Designing a nanobody against an archaeal RelE/ParE family toxin

How does a protein grip a surface where oily side chains lie among charged ones? The target, a type II toxin-antitoxin system RelE/ParE family toxin from Archaea, offers phenylalanines, leucines and isoleucine beside glutamates and lysines. A binder must cover the former without burying the latter unpaired.

The toxin sequence is: MNAEKTKQKLIEIFGDQIKFNKEFDKIFENLKKNMQSEFILWCTRCYENKELGSVPPKKEFRHLYVFFRKIGSGIRVVLIKEQNSHFISLILNNHKAYDDERIKLGYKKSSYYGS

The starting nanobody is: QVKLEESGGGSVQTGGSLRLTCAASGRTSSVNSMGWFRQAPGKEREFVSGINRLYGFTGYADSVKGRFTISRDNAKNTVDLQMNSLKPEDTAIYYCAAGRRLLLFDSESVMDYWGQGTQVTVSS

In silico complex, binder last:
Amino acid sequence: MNAEKTKQKLIEIFGDQIKFNKEFDKIFENLKKNMQSEFILWCTRCYENKELGSVPPKKEFRHLYVFFRKIGSGIRVVLIKEQNSHFISLILNNHKAYDDERIKLGYKKSSYYGS
Amino acid sequence: QVKLEESGGGSVQTGGSLRLTCAASGRTSSVNSMGWFRQAPGKEREFVSGINRLYGFTGYADSVKGRFTISRDNAKNTVDLQMNSLKPEDTAIYYCAAGRRLLLFDSESVMDYWGQGTQVTVSS
């Protein structure tokens, strides 16, 4: 499934208030089909409150709820929820980019093996 | 405790361009979004454009999409609105607004801080 079709599917689930990082299209379209399906299923489960997330440690972000997941061996995905009405989906293909996102929100860097 | 100061307003002919700037000062660590609203004579204030601090995601009213571009300078705590292909219908007082919400910035009710406004006039 190409990135535009996937974004439309996610917009049907989340509403038109979901945003995607600028690297989303390139990274998503290079994923194997099973990883694309895992991403979409995970996003759906996050929306349905069937995945465990957390409130960011930084005080200025305590109104957010954030989910993290590894997909395959090198892809990290983040879903940020603001008041159940606005969402950011990040898809990241390297450990530094993922750590940078965690640090922005006040989380610790991930461990070498996947935290 | 956030102060917003607009600049760059003025008069221009149809098809012209203007660039508005809003500078935020004070306790800006709580500012997670900034944007522009406008009010024409006899109309309600309406959303024009907004941008979030962390990721730079933008939003635009349909009436300005493709003509206006919002951008942010995190080091200066400013946002700019580049307005191209201006029309008489764009004539309004333009207000900078800032809020504590990250993605929710397209409604007056969610913005916490407001500037004094700057006049933009587009003549035929």

All structures and outcomes here are computed, from comparisons of predicted interfaces, and none is measured. Numbering runs sequentially along each chain, without an antibody scheme. Mutations always belong to the nanobody, and the partners they touch belong to the toxin. Each mutant is built on and compared with the reference, the best design so far.

In CDR3, Leu102, Leu103 and Leu104 hydrogen-bond through their backbones to toxin Glu82. Leu103 also lies against His86, Phe87 and Ile88, and Leu104 against His86. What do L102I, L103F and L104R do?

Result: The mutant ranks higher and becomes the reference. Ile102 reaches Phe61 and Leu64, Phe103 covers Ile80, Glu82 and Phe87, and Arg104 only grazes the toxin. Nanobody Tyr55 and Phe57 trade Ile88 for Phe87. Better hydrophobic coverage probably helps, though no mutation is isolated.

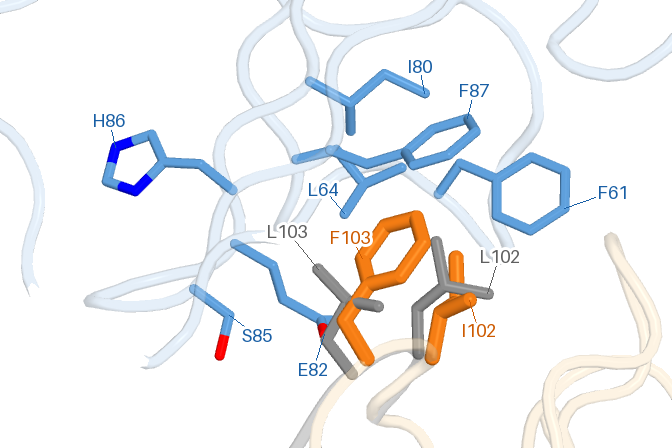
L102I and L103F near Phe61, Leu64 and Phe87, with old side chains gray, new ones orange and toxin residues blue. Dashes in these pictures mark polar contacts in a single prediction; the text follows the consensus of the predictions, so the two can differ.

Phe57 in CDR2 rests on toxin Lys19 and Phe87, Phe103 shares Phe87, and Arg104 contributes little contact. How do F57V, F103V and R104Y fare?

Result: The mutant ranks far lower, with no reliable placement. Valines may be too short to replace rings around Phe87.

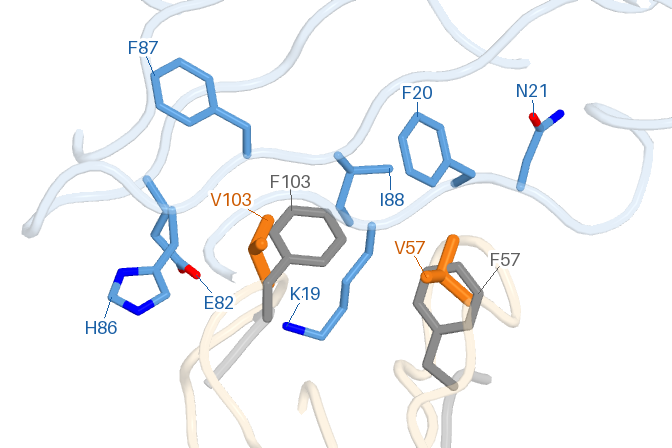
F57V and F103V with toxin Lys19, Glu82 and Phe87.

In CDR3, Arg100 makes a backbone hydrogen bond to toxin His63, while Arg101 lies along Glu82 and hydrogen-bonds to Gln83. What follows from R100P and R101K?

Result: The modelled interface deteriorates sharply. Pro100 merely brushes His63 and Glu82, and Lys101 keeps only Glu82. Both hydrogen bonds vanish, perhaps because proline lacks a backbone NH and lysine has fewer donors than arginine.

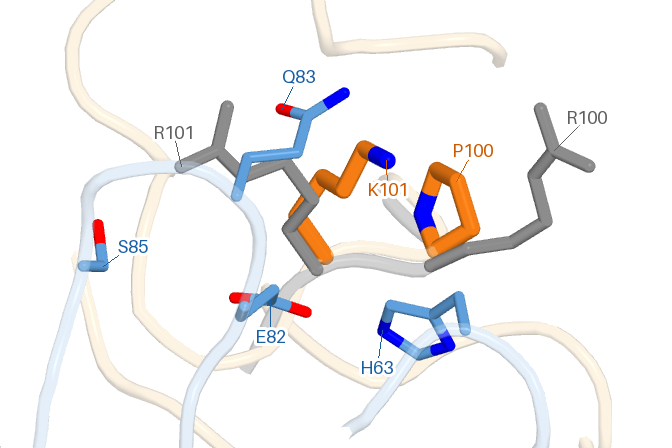
R100P and R101K beside toxin His63, Glu82 and Gln83.

In CDR1, Ser29 skims toxin Glu60 and Asn32 hydrogen-bonds to its backbone. What about S29N with N32V?

Result: This pair ranks far lower. Asn29 stays marginal and Val32 just grazes Phe61. Valine's side chain cannot hydrogen-bond, which likely costs an anchor.

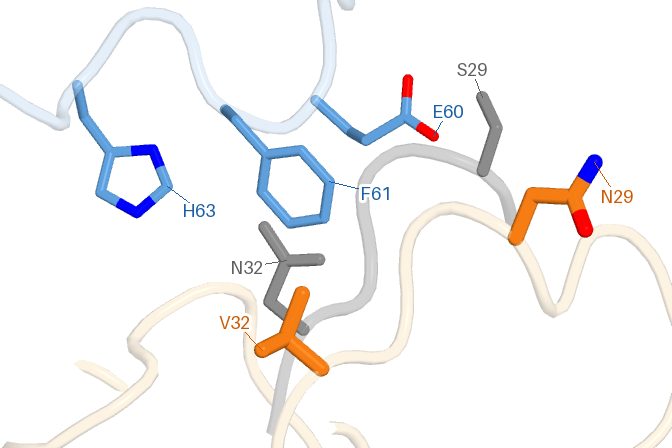
S29N and N32V near toxin Glu60 and Phe61.

In CDR2, Arg53 brushes toxin Glu60 and Phe61, and Leu54 sits against Phe61 and Lys104. Do R53K and L54F help or hurt?

Result: The modelled interface deteriorates greatly. Lys53 has no steady partner, Phe54 keeps leucine's partners, and Asn32 loses its bond to Glu60. The bulkier ring may displace neighboring CDR1.

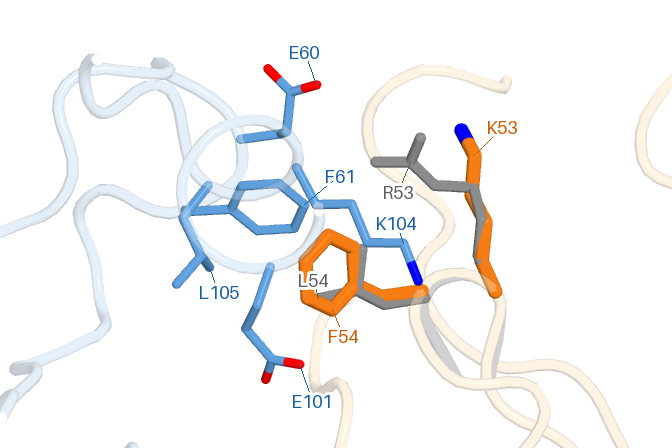
R53K and L54F with toxin Glu60, Phe61 and Lys104.

Arg101 engages toxin Glu82 and Gln83, and Ile102 covers Phe61 and Leu64. What happens with R101N and I102H?

Result: The ranking falls far, and no dependable pose emerges. Asparagine may lack reach, and polar histidine may suit the oily patch poorly.

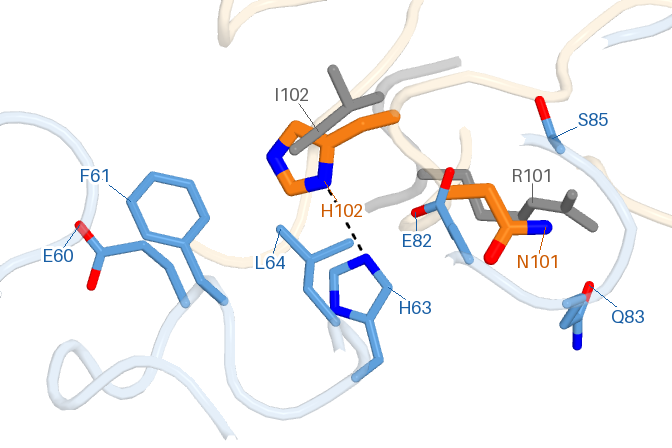
R101N and I102H among toxin Phe61, Leu64, Glu82 and Gln83.

How does R101N, at the Glu82 and Gln83 contact, combine with F57V, at Lys19 and Phe87?

Result: This mutant ranks far lower, its position uncertain. Both side chains shrink, plausibly removing support at separate places.

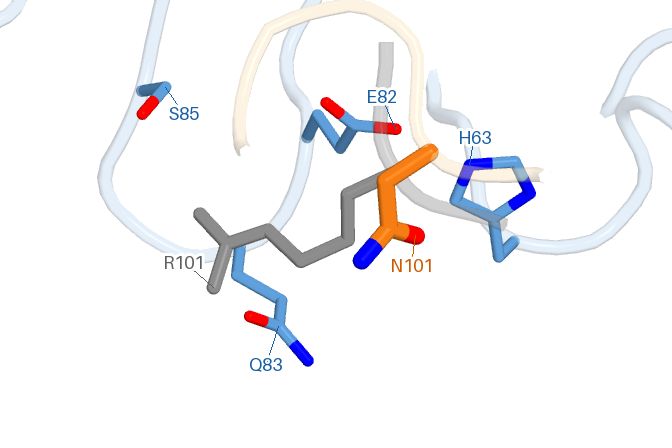
R101N near toxin Glu82 and Gln83.

Tyr55 in CDR2 hydrogen-bonds to toxin Glu101 and, like Phe103, touches Ile80 and Phe87, while Leu54 meets Phe61 and Lys104. What comes of L54F, Y55R and F103L?

Result: The modelled interface deteriorates severely, leaving no trustworthy pose. Removing both rings from Phe87 may be responsible.

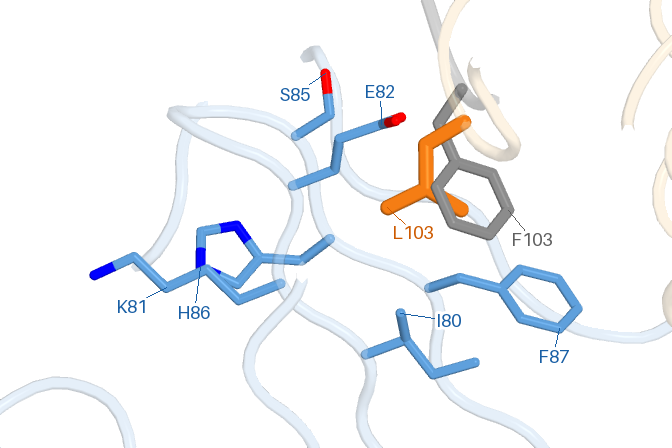
F103L beside toxin Ile80, Glu82 and Phe87.

Arg101 bonds to toxin Gln83, Ile102 covers Phe61 and Leu64, and Arg104 skims Gln17, Glu82 and Ser85. Where do R101N, I102T and R104K rank?

Result: They rank far lower. Thr102 hydrogen-bonds to His63 and nanobody Lys104 gains Gln17 and a backbone bond to Glu82, but Asn101 loses Gln83 and the Phe61 and Leu64 packing disappears. The new polar contacts apparently cannot compensate.

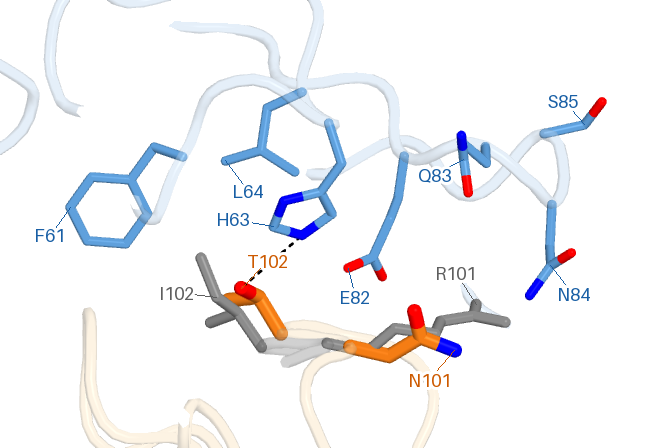
R101N and I102T with toxin Phe61, His63, Leu64 and Glu82.

Tyr55 spans toxin Ile80, Phe87 and Glu101, and Ile102 meets Phe61 and Leu64. What is the effect of Y55R with I102L?

Result: The mutant ranks far lower and cannot be placed with confidence. Arginine could pair with Glu101, but probably fits the hydrophobic neighbors badly.

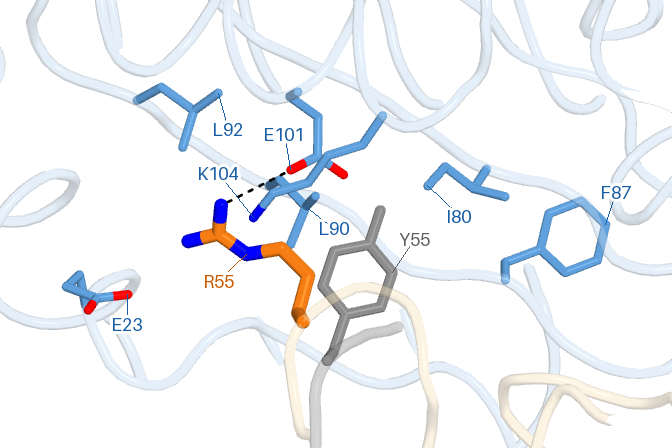
Y55R near toxin Ile80, Phe87 and Glu101.

Leu54 lies on toxin Phe61 and Lys104, and Arg101 on Glu82 and Gln83. What do L54P and R101I bring?

Result: The modelled interface improves, making this the reference. Pro54 keeps Phe61 and forms a backbone hydrogen bond to toxin Lys104, which Tyr55 now touches too. Ile101 gives up Gln83 but, together with Ile102, presses on Glu82. Proline may hold CDR2 in a favorable shape, though the mutations share the credit.

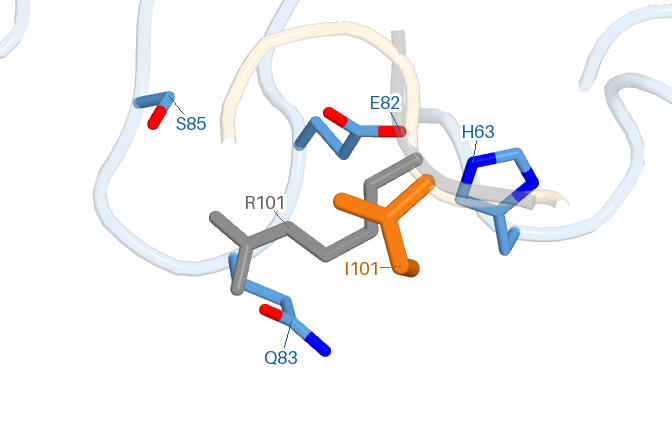
R101I beside toxin Glu82 and Gln83.

Arg100 now only grazes toxin His63 and Glu82, while Ile102 contacts Phe61, Leu64 and Glu82. How do R100P and I102L compare?

Result: The ranking drops steeply. Pro100 grazes the same residues, and Leu102 loses only its packing against Glu82. The contacts explain little here, and altered loop shape is one possibility.

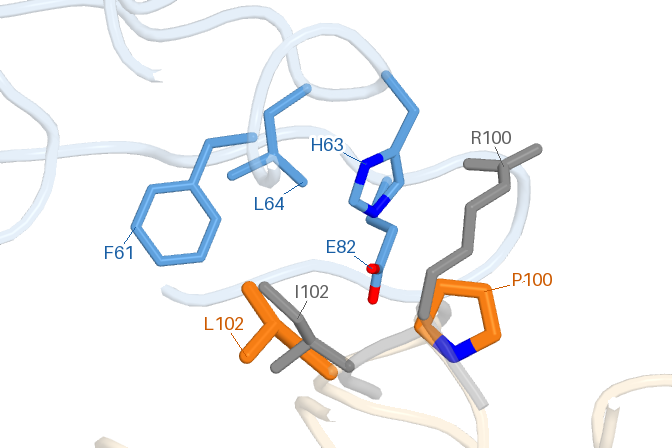
R100P and I102L with toxin Phe61, His63, Leu64 and Glu82.

Pro54 touches toxin Phe61 and bonds to Lys104, and Ile101 leans on Glu82. What about P54Y and I101L?

Result: The mutant ranks lower. Tyr54 keeps proline's contacts and Leu101 adds Gln83, but Ile102 loses its Glu82 packing and Asn32 its Glu60 bond. As with Phe54, a large ring may disturb CDR1.

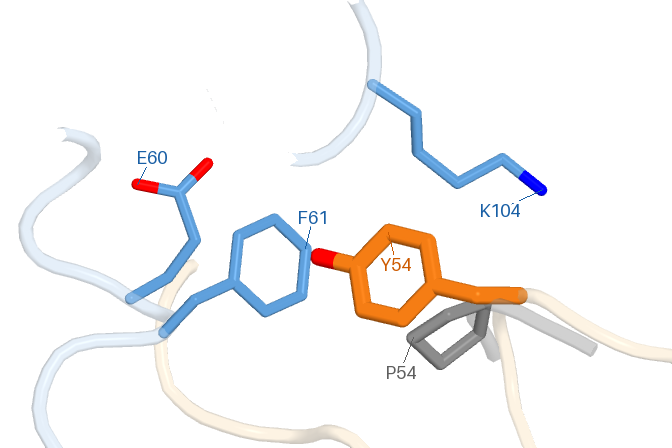
P54Y near toxin Glu60, Phe61 and Lys104.

Ile101 rests on toxin Glu82, and Arg104 brushes Glu82 and Gln83. What do I101S and R104N change?

Result: The modelled interface deteriorates markedly. Both new residues hydrogen-bond to Glu82, and Asn104 also to Gln83, yet positions 101 and 102 stop packing against Glu82. Exposed hydrogen bonds, competing with water, may be worth less than that packing.

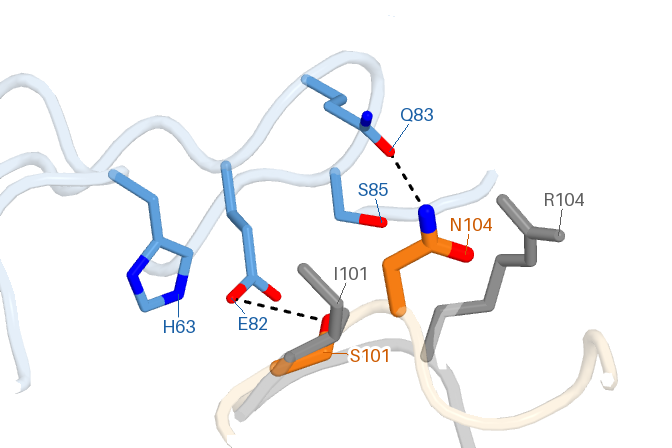
I101S and R104N beside toxin Glu82 and Gln83.

Ser29 skims toxin Glu60, while Tyr55 contacts Ile80, Phe87, Glu101 and Lys104. How do S29H and Y55D fare?

Result: They rank far lower, with no convincing pose. Aspartate removes the ring and probably repels Glu101.

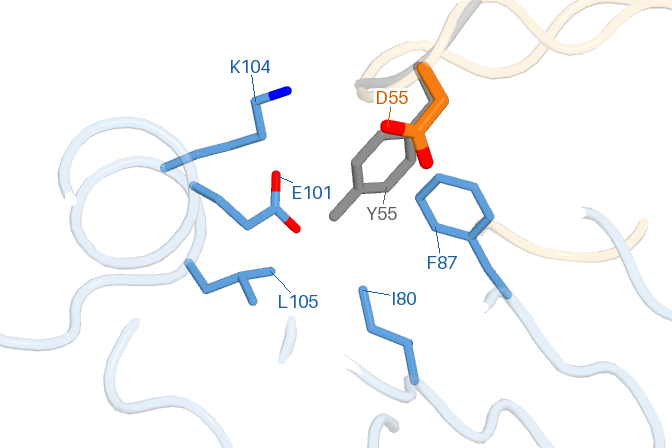
Y55D, overlaid on the reference pose, with toxin Ile80, Phe87, Glu101 and Lys104.

Phe57 meets toxin Lys19 and Phe87, and Ile102 meets Phe61, Leu64 and Glu82. What follows from F57Y and I102V?

Result: A large deterioration of the modelled interface follows. Tyr57 and Tyr55 both lose Phe87, and Val102 packs against Phe61 alone. An added hydroxyl and a missing methyl group seem enough to loosen both hydrophobic patches.

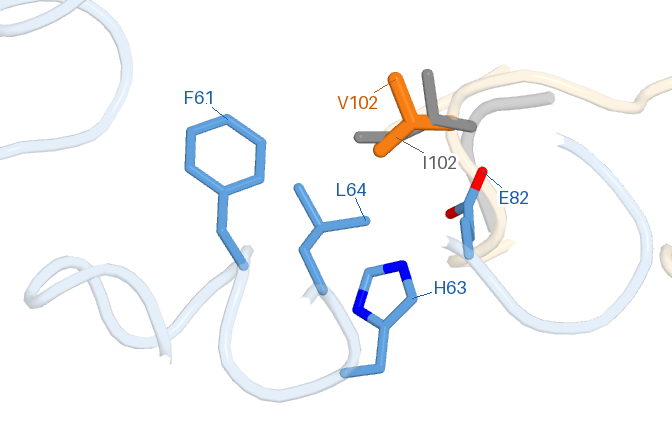
I102V with toxin Phe61, Leu64 and Glu82.

Pro54 contacts toxin Phe61 and Lys104, and Phe103 lies on Glu82 and Phe87. Where do P54L and F103M land?

Result: The mutant ranks far lower. Leu54 loses the backbone bond to Lys104, and Met103 leaves Phe87 for Lys19, His86 and Ile88. Leu54 served in earlier references, so the flexible methionine may matter more.

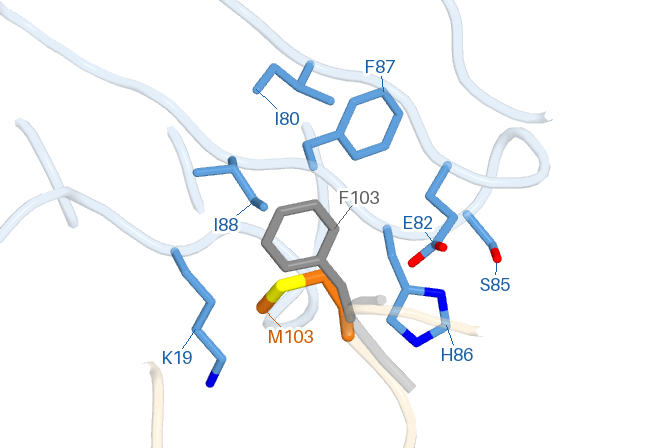
F103M among toxin Lys19, His86, Phe87 and Ile88.

With Ser29 grazing toxin Glu60 and Phe103 on Glu82 and Phe87, what do S29R and F103L do?

Result: This mutant ranks lower. Arg29 settles against Glu60, and Leu103 keeps Glu82 and Phe87 while adding Ser85 and His86. These contacts do not explain the drop, though a flat ring may fit better than leucine.

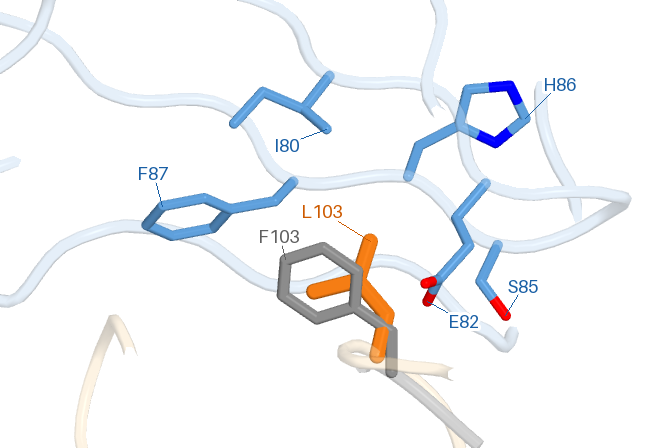
F103L near toxin Glu82, Ser85, His86 and Phe87.

Asn52 in CDR2 has no steady partner, and Ile101 touches toxin Glu82. What happens with N52D and I101R?

Result: The modelled interface improves, and this mutant becomes the reference. The restored Arg101 forms a salt bridge with Glu82 and hydrogen-bonds to its backbone, Gln83 and Ser85. Phe103 gains Lys19, while Ile102 loses its Glu82 packing. The arginine network is the likely cause, although Asp52, still without a partner, could act indirectly.

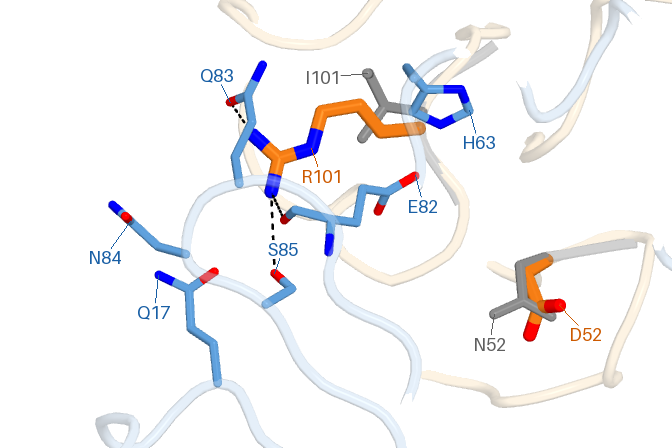
N52D and I101R with toxin Glu82, Gln83 and Ser85.

That mutant is the overall best, ranking far higher than the start with a confidently predicted interface. It carries N52D, L54P, L102I, L103F and L104R.

Its sequence is: QVKLEESGGGSVQTGGSLRLTCAASGRTSSVNSMGWFRQAPGKEREFVSGIDRPYGFTGYADSVKGRFTISRDNAKNTVDLQMNSLKPEDTAIYYCAAGRRIFRFDSESVMDYWGQGTQVTVSS

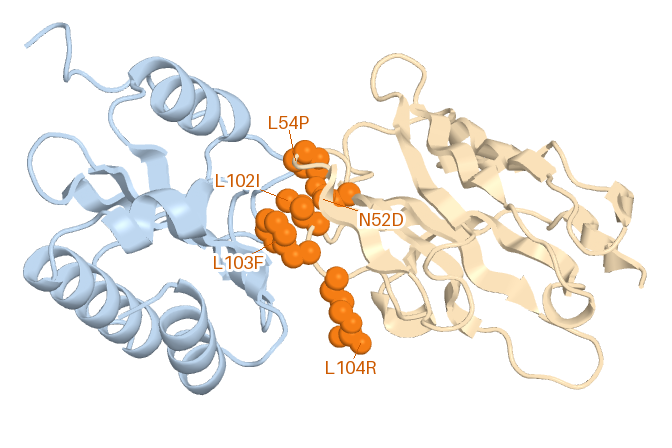
The final complex, with the toxin pale blue, the nanobody pale orange and side chains that differ from the start as orange spheres.

What does this toxin want from a binder? Mutations always came in combination, so individual preferences are inferences. The predictions favor a CDR3 whose backbone hydrogen-bonds to toxin Glu82 at positions 102 and 103, with Ile102 covering Phe61 and Leu64 and Arg101 pairing with Glu82. They favor aromatic Tyr55, Phe57 and Phe103 around toxin Phe87, with Tyr55 also bonding to Glu101. At the edges they favor compact Pro54 against Phe61, Asn32 bonded to the Glu60 backbone, and Arg100 bonded through its backbone to His63.

They disfavor charge at 55, large rings at 54, proline at 100, short polar residues at 101, and even close substitutes at 57, 102 and 103. Above all, the predictions favor keeping hydrophobic packing over trading it for extra hydrogen bonds.